Client: The target is a putative CheW protein from Paenibacillus: MESQTLEAIICRIGSEKYAISAQQIKSIVPVTKITPVLKMPTYVLGVMKYENKLHTIIDLRHYLVGNHTTVKPTTRIIIIGLGDKTYGLMVEEAYDFTSIPIKNMDEGDLPEERPYIQGFVTYKEELVCVLKIRELMEYIAQHPENE

The starting minibinder is: MNALELFRALLDSDDDDEEDIQELIRMFAEEAGNNGGYPFDTLEFILDLVNEVLELRRRLRRRR

A model of the two together, with the target as the first chain:
Amino acid sequence: MESQTLEAIICRIGSEKYAISAQQIKSIVPVTKITPVLKMPTYVLGVMKYENKLHTIIDLRHYLVGNHTTVKPTTRIIIIGLGDKTYGLMVEEAYDFTSIPIKNMDEGDLPEERPYIQGFVTYKEELVCVLKIRELMEYIAQHPENE
Amino acid sequence: MNALELFRALLDSDDDDEEDIQELIRMFAEEAGNNGGYPFDTLEFILDLVNEVLELRRRLRRRR
Repeated sequence: MESQTLEAIICRIGSEKYAISAQQIKSIVPVTKITPVLKMPTYVLGVMKYENKLHTIIDLRHYLVGNHTTVKPTTRIIIIGLGDKTYGLMVEEAYDFTSIPIKNMDEGDLPEERPYIQGFVTYKEELVCVLKIRELMEYIAQHPENE
Repeated sequence: MNALELFRALLDSDDDDEEDIQELIRMFAEEAGNNGGYPFDTLEFILDLVNEVLELRRRLRRRR
């Protein structure tokens, strides 16, 4: 019997918990100066420089829920890498990397309109939405008006 | 000065001042907006180019 786990970061977006695979995560950093970019959807906050590289910063709460994130000392930017591209994902909190058991992940009744959801797991008595982060970024590129 | 001229100056400079990079990004975004919009993929393309320039200049500075 093989144990199945996902190495991930758990983060808070609104009232919900999400998991992002460690495989795609480059770094998790505090919010620093974000340079706004005009004529972009409002969930595109701008560009932030980190370790000599510029990253597009996306307010995940704004995109997923429709309400912008209020920056607080707990706010984090999760830098993800997908091939040669990087993105910064603003979340309200990011917790430590952890191993999430996914053997019993609920993959039934997933909403068809949100193809970037892999499934749901209960972790430490909380429901966590496991994200397919590459599919999420592709979805955002194809649906810039997810209002 | 237009955004292409600033971009060429950045490529020729030994200085990658953060303020100059941010100004370049603002100018590209403004020009794209003046041409009927600024899709998300266009910003990603511009950032890929700027990041490549920054990486190349970093490697050149470490020579010697």

Consultant: All the structures and binding effects discussed here are computed predictions, not measurements.

Client: Does arginine in place of the binder's Gly33 make it a better binder?

Consultant: No, it is predicted to be about the same. Neither version of this loop gives a reliable placement on the target, so the starting design stays.

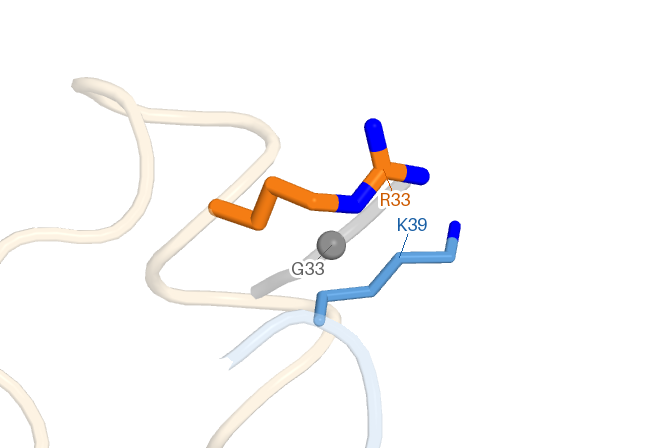
Arginine in place of Gly33 near target Lys39, with the old residue gray, the new one orange and target residues blue. Each close-up shows one of several predicted models, with close polar atoms joined by dashes; only those that persist from model to model count as bonds in the text.

Client: True or false: with phenylalanine in place of Leu47 and tyrosine in place of Asn51, it no longer binds as well as the start.

Consultant: True, it is predicted to bind less well. Both mutations put aromatic rings on helix 3, but the binder's position is too uncertain to explain the loss.

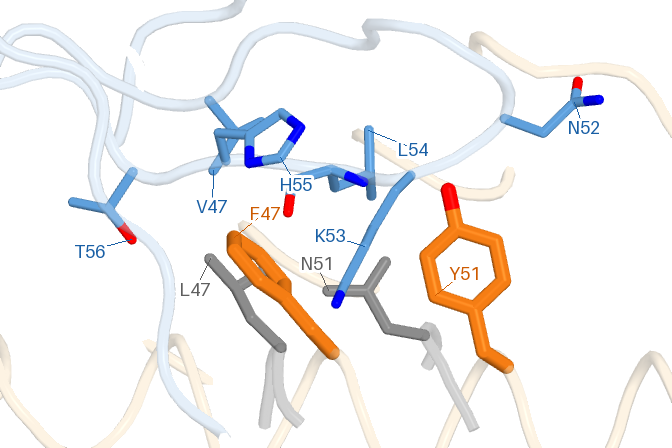
Phenylalanine in place of Leu47 and tyrosine in place of Asn51, with target Val47, Leu54 and Thr56.

Client: What consequence does methionine in place of Arg26 have for binding?

Consultant: Essentially none is predicted. Helix 2 trades a positive charge for a flexible nonpolar side chain, and the binder still has no settled position.

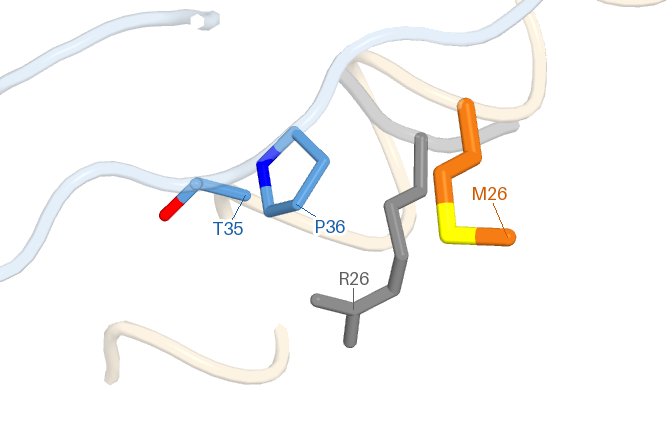
Methionine in place of Arg26, with target Thr35 and Pro36.

Client: Could tryptophan in place of Asp48 and isoleucine in place of Asn51 give a tighter hold?

Consultant: No, the modelled hold is looser. Helix 3 becomes more hydrophobic, but there are no trustworthy contacts to interpret before or after.

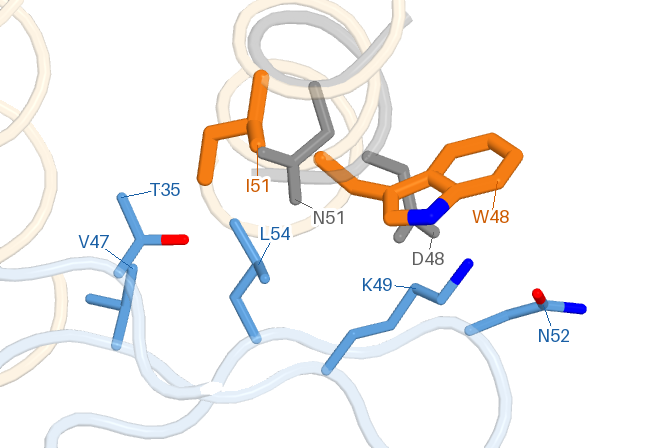
Tryptophan in place of Asp48 and isoleucine in place of Asn51, with target Val47, Lys49 and Leu54 and the old binder overlaid on the new pose.

Client: Would you expect histidine in place of Gln22 to help the binder engage the target?

Consultant: No, predicted engagement seems unaffected. His22, on helix 2, does lie against target Lys33 and Thr35 and hydrogen-bonds to the latter, where Gln22 has no dependable placement. That brings no overall gain, so it is not kept.

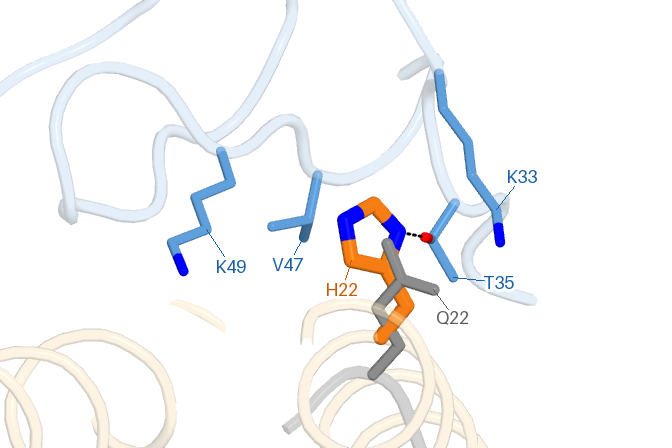
Histidine in place of Gln22, with target Lys33 and Thr35.

Client: Do phenylalanine in place of Leu43 and tyrosine in place of Arg58 make a better binder?

Consultant: No, the prediction is much the same. These aromatic residues on helix 3 leave the docking unresolved, and the start remains the best design so far.

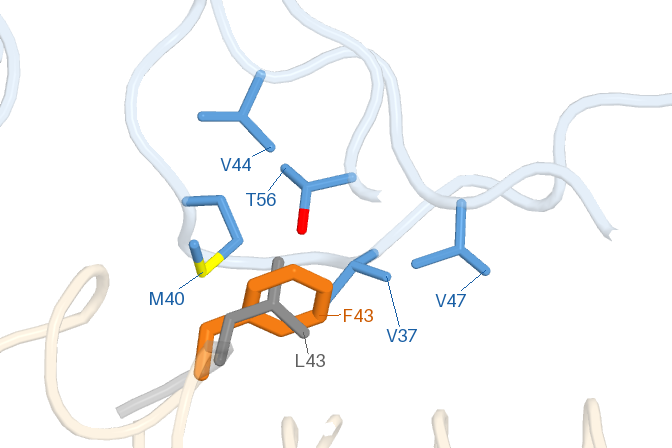
Phenylalanine in place of Leu43, with target Val37, Met40 and Thr56.

Client: True or false: with leucine in place of Phe40 and aspartate in place of Glu44, binding falls short of the start.

Consultant: False; it is predicted to bind better. Helix 3, previously unplaced, now sets Leu40 against target Tyr87 and Ala141. Asp44 forms a salt bridge with target Lys85, and both touches and hydrogen-bonds to Tyr87. A smaller hydrophobe and a shorter acid may let the helix sit more snugly, though their shares cannot be separated. Both carry forward.

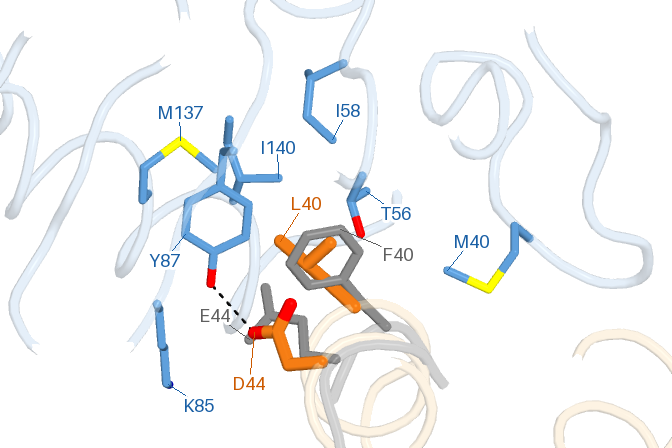
Leucine in place of Phe40 and aspartate in place of Glu44, with target Ile58, Lys85 and Tyr87.

Client: What does isoleucine in place of Ala32 do to binding?

Consultant: Predicted binding hardly changes. Neither residue at this helix 2 position keeps contact with the target. The binder's Leu40 picks up target Ile58 without evident benefit, and alanine stays.

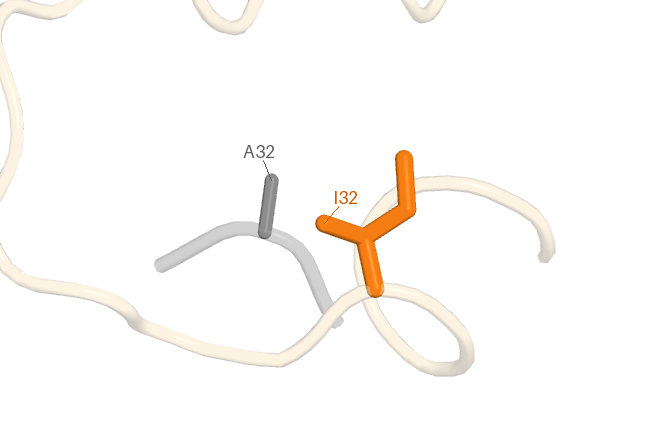
Isoleucine in place of Ala32, with no target residue close enough to draw.

Client: Could asparagine in place of Arg26 tighten the hold?

Consultant: Yes, a tighter hold is predicted. Arg26 has no lasting partner, whereas Asn26 rests against target Leu38 and hydrogen-bonds to its backbone. A short, neutral amide seems well suited to the exposed backbone of this target loop. Asn26 is kept.

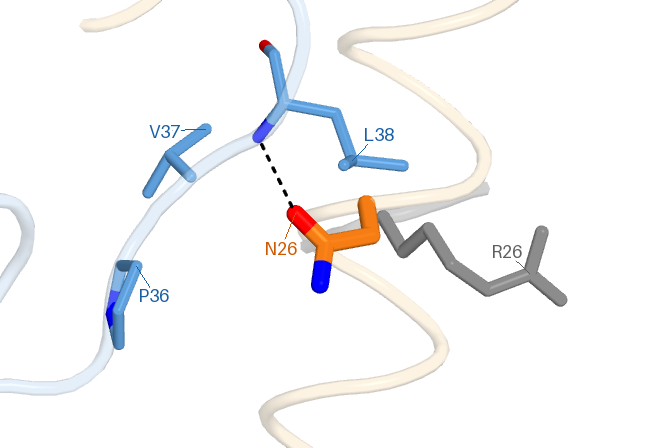
Asparagine in place of Arg26, with target Pro36, Val37 and Leu38.

Client: Would you expect lysine in place of Ile21 and leucine in place of Ile25 to help engagement?

Consultant: No, they are expected to hinder it severely. Beforehand, Ile21 grazes target Leu54 and Ile25 sits against target Val37; afterwards, the binder cannot be placed reliably. A charge beside this hydrophobic patch, altered branching at position 25, or both may unseat helix 2.

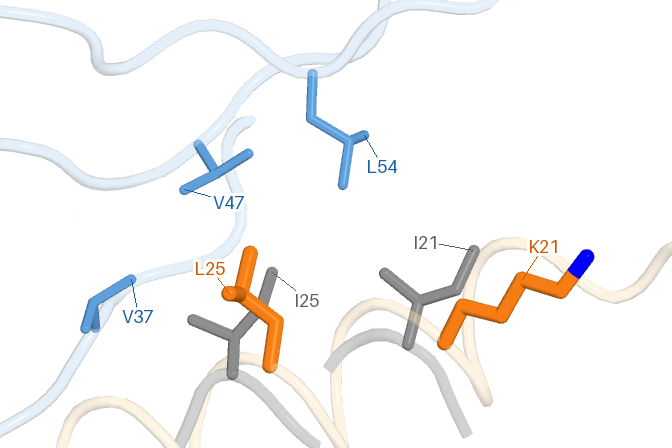
Lysine in place of Ile21 and leucine in place of Ile25, with target Val37, Val47 and Leu54.

Client: Does valine in place of Ala29 improve the binder?

Consultant: No, it is computed to be about equal. Ala29, on helix 2, skims the target loop from Val37 to Met40, while valine makes firmer contact with Val37 alone. That apparently adds too little, so alanine stays.

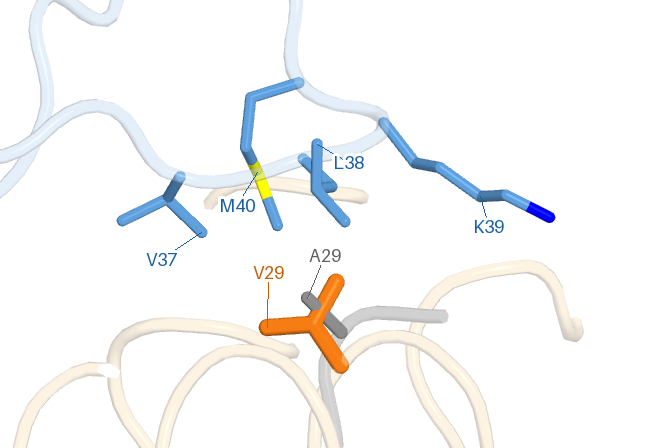
Valine in place of Ala29, with target Val37 through Met40.

Client: True or false: with glutamate in place of Arg58, it no longer binds as well as the best design so far.

Consultant: False; predicted binding improves. On helix 3, Glu58 settles against target Asn52, which arginine only brushes. Elsewhere, the binder's Asp17 gains a salt bridge to target Lys49, its Glu18 meets target Lys33, and its Ile21 closes on target Leu54. Reversing the charge may suit this lysine-bearing surface, although Glu58 forms no salt bridge itself. It carries forward.

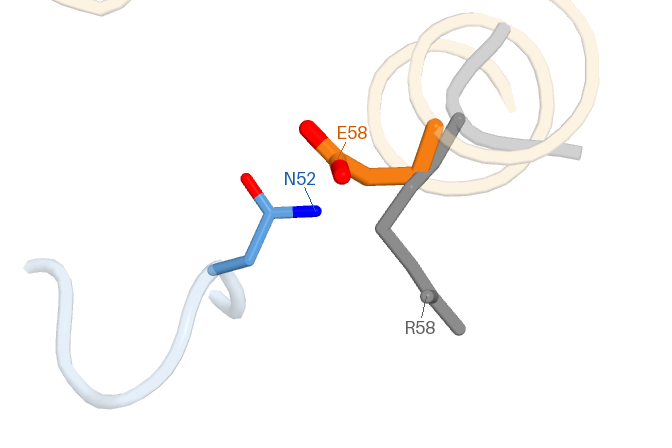
Glutamate in place of Arg58, with target Asn52.

Client: What consequence do phenylalanine in place of Leu10 and asparagine in place of Tyr38 have?

Consultant: Little or none for predicted binding. Position 10, on helix 1, stays off the target. In the binder's loop, Asn38 hydrogen-bonds to the backbone of target Ala141, which tyrosine only grazes, and nearby Pro39 gains target Met40. However, the salt bridges to target Lys49 and Lys33 disappear. Gains and losses may cancel, and neither mutation is kept.

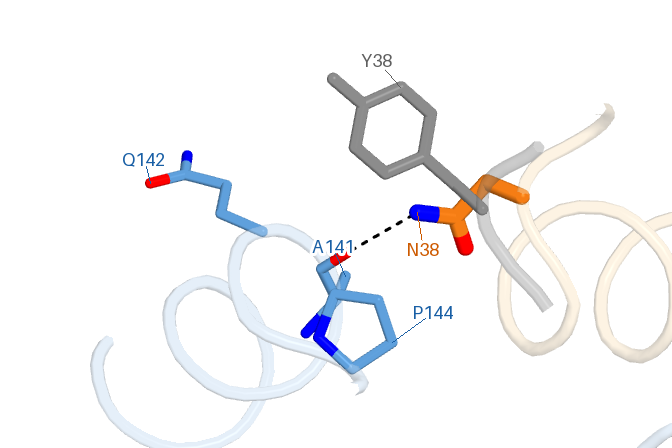
Asparagine in place of Tyr38, with target Ala141, Gln142 and Pro144.

Client: Could proline in place of Glu18 and tyrosine in place of Asn35 give a tighter hold?

Consultant: No, the predicted hold is far looser. Pro18 gives up glutamate's packing and salt bridge with target Lys33, and the binder's Asp17 loses target Lys49. Loop position 35 has no steady partner either way. Proline lacks a backbone amide hydrogen and may distort the start of helix 2, but this step does not isolate it.

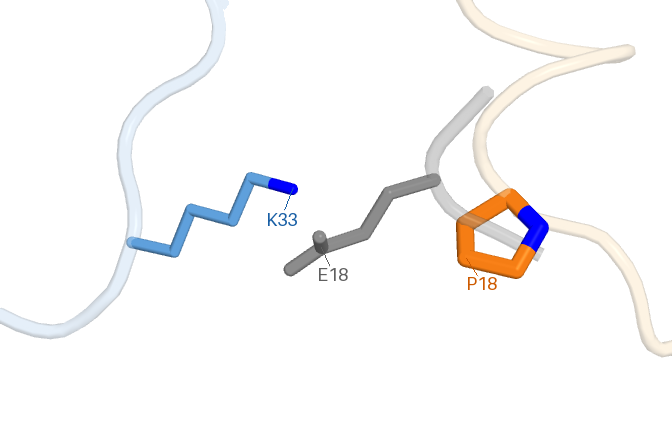
Proline in place of Glu18, with target Lys33.

Client: Would you expect glutamine in place of Asn26 and phenylalanine in place of Leu40 to help?

Consultant: No, predicted engagement is much poorer. Gln26 keeps asparagine's contacts with target Leu38, and Phe40 adds target Ile58 and Ile140 to Tyr87 and Ala141. Yet the binder's Glu18 and Ile21 lose their packing, its Asp16 takes over target Lys49 from Asp17, and its Asn34 hydrogen-bonds to target Lys39. The local contacts do not explain the loss; the larger side chains may shift the whole binder.

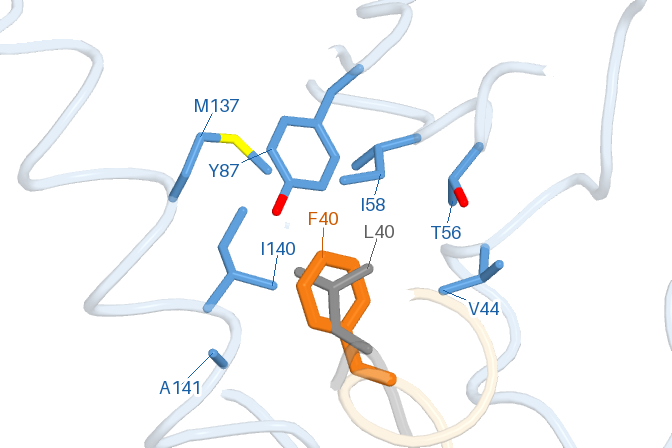
Phenylalanine in place of Leu40, with target Ile58, Tyr87, Ile140 and Ala141.

Client: Do leucine in place of Ala29 and aspartate in place of Asn34 make a better binder?

Consultant: Yes, they are predicted to. Leu29 lies against target Val37 and Leu38, which alanine scarcely reaches, while loop residue Asp34 loses asparagine's faint contact with target Lys39. The binder's Pro39 gains target Met40, though its Glu18 loses the salt bridge to target Lys33 and its Leu43 leaves target Val37. Better hydrophobic filling is a plausible reason, but the added negative charge could also matter. Both are kept.

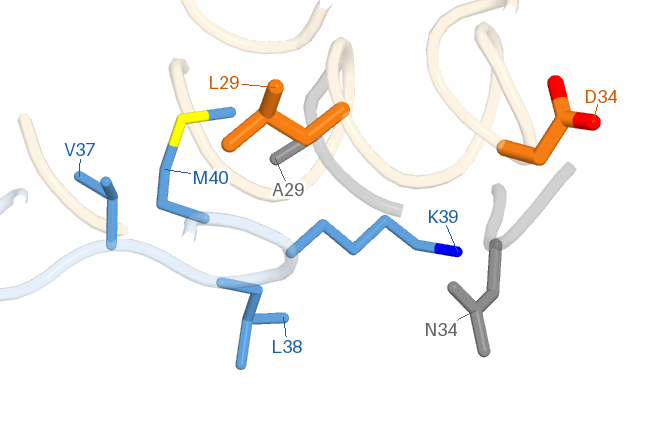
Leucine in place of Ala29 and aspartate in place of Asn34, with target Val37 through Met40.

Client: True or false: with serine in place of Asn26 and methionine in place of Val50, binding falls below the best design so far.

Consultant: True, it is predicted to bind far less well. Ser26 loses both the hydrogen bond and the packing with target Leu38, while Met50 on helix 3 touches target Leu54 as valine does. The binder's Leu29 also loses its contacts, and its Glu30 the salt bridge to target Lys39. Serine may be too short to hold that loop, though methionine could share the blame.

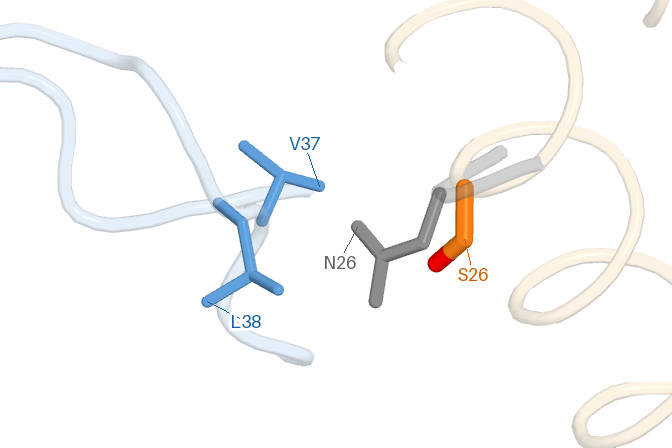
Serine in place of Asn26, with target Val37 and Leu38.

Client: What consequence does valine in place of Ile25 have?

Consultant: Predicted binding becomes weaker. Ile25 spans target Val37 and Val47, whereas valine, one carbon smaller, reaches only Val37. That extra reach probably matters, and isoleucine stays.

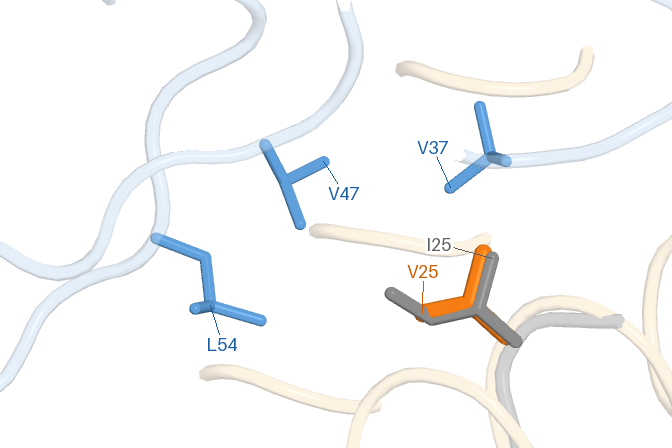
Valine in place of Ile25, with target Val37, Val47 and Leu54.

Client: Could glutamine in place of Glu18 and phenylalanine in place of Leu29 tighten the hold?

Consultant: No, the modelled hold is much looser. Gln18 leaves target Lys33 for Lys49 and a hydrogen bond to the backbone of target Val47. Phe29 keeps target Val37 but swaps Leu38 for Met40. The binder's Leu43 regains target Val37, but its Asp17 and Glu30 lose their salt bridges and its Ile21 leaves target Leu54. Either mutation might be displacing helix 2.

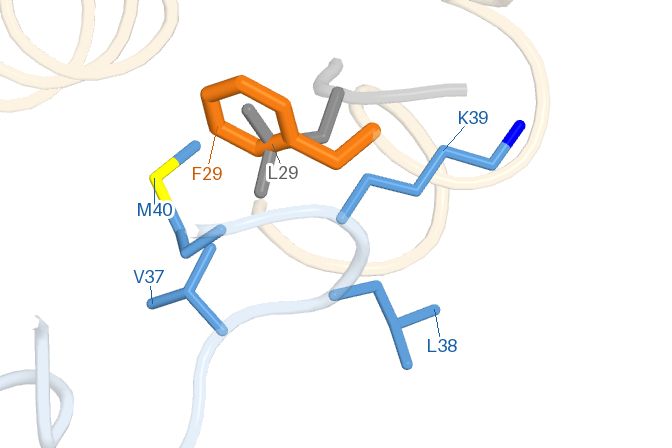
Phenylalanine in place of Leu29, with target Val37 through Met40.

Client: Which design is best overall?

Consultant: The one carrying Asn26, Leu29, Asp34, Leu40, Asp44 and Glu58. It is predicted to bind far better than the start, with a confidently modelled interface: MNALELFRALLDSDDDDEEDIQELINMFLEEAGDNGGYPLDTLDFILDLVNEVLELRERLRRRR

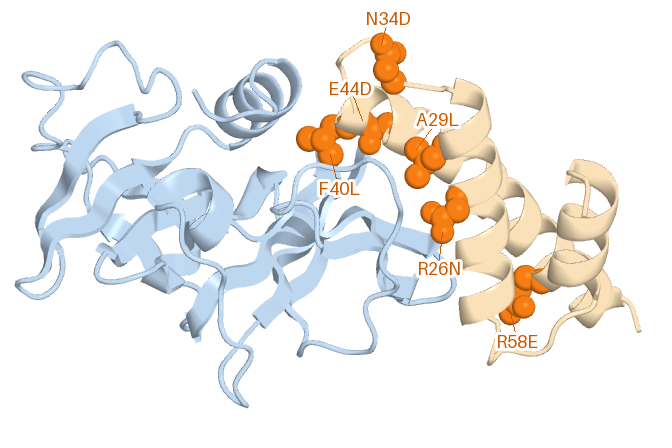
The whole final complex, with the target pale blue, the binder pale orange and side chains that differ from the start as orange spheres.

Client: What does this target want from a binder?

Consultant: The predictions favor medium-sized aliphatic side chains on helices 2 and 3. The binder's Ile21, Ile25 and Leu29 cover target Leu54, Val47, Val37 and Leu38. Its Leu40 meets target Ala141, and its Leu43, Leu47, Val50 and Leu54 extend the nonpolar face.

Around that face, they favor asparagine at binder position 26 for the backbone of target Leu38, and acids at 17, 30 and 44 for target Lys49, Lys39 and Lys85, respectively. Glutamate is preferred to arginine at 58. Single mutations support the binder's Ile25, Asn26 and Glu58; the other preferences rest on paired mutations or contacts alone.

They argue against shortening the binder's Ile25. Less certainly, since these come in pairs, they also disfavor proline at 18, lysine at 21, serine or glutamine at 26, and phenylalanine at 29 or 40. Extra bulk at 10 or 32, which make no steady contact, shows no predicted benefit.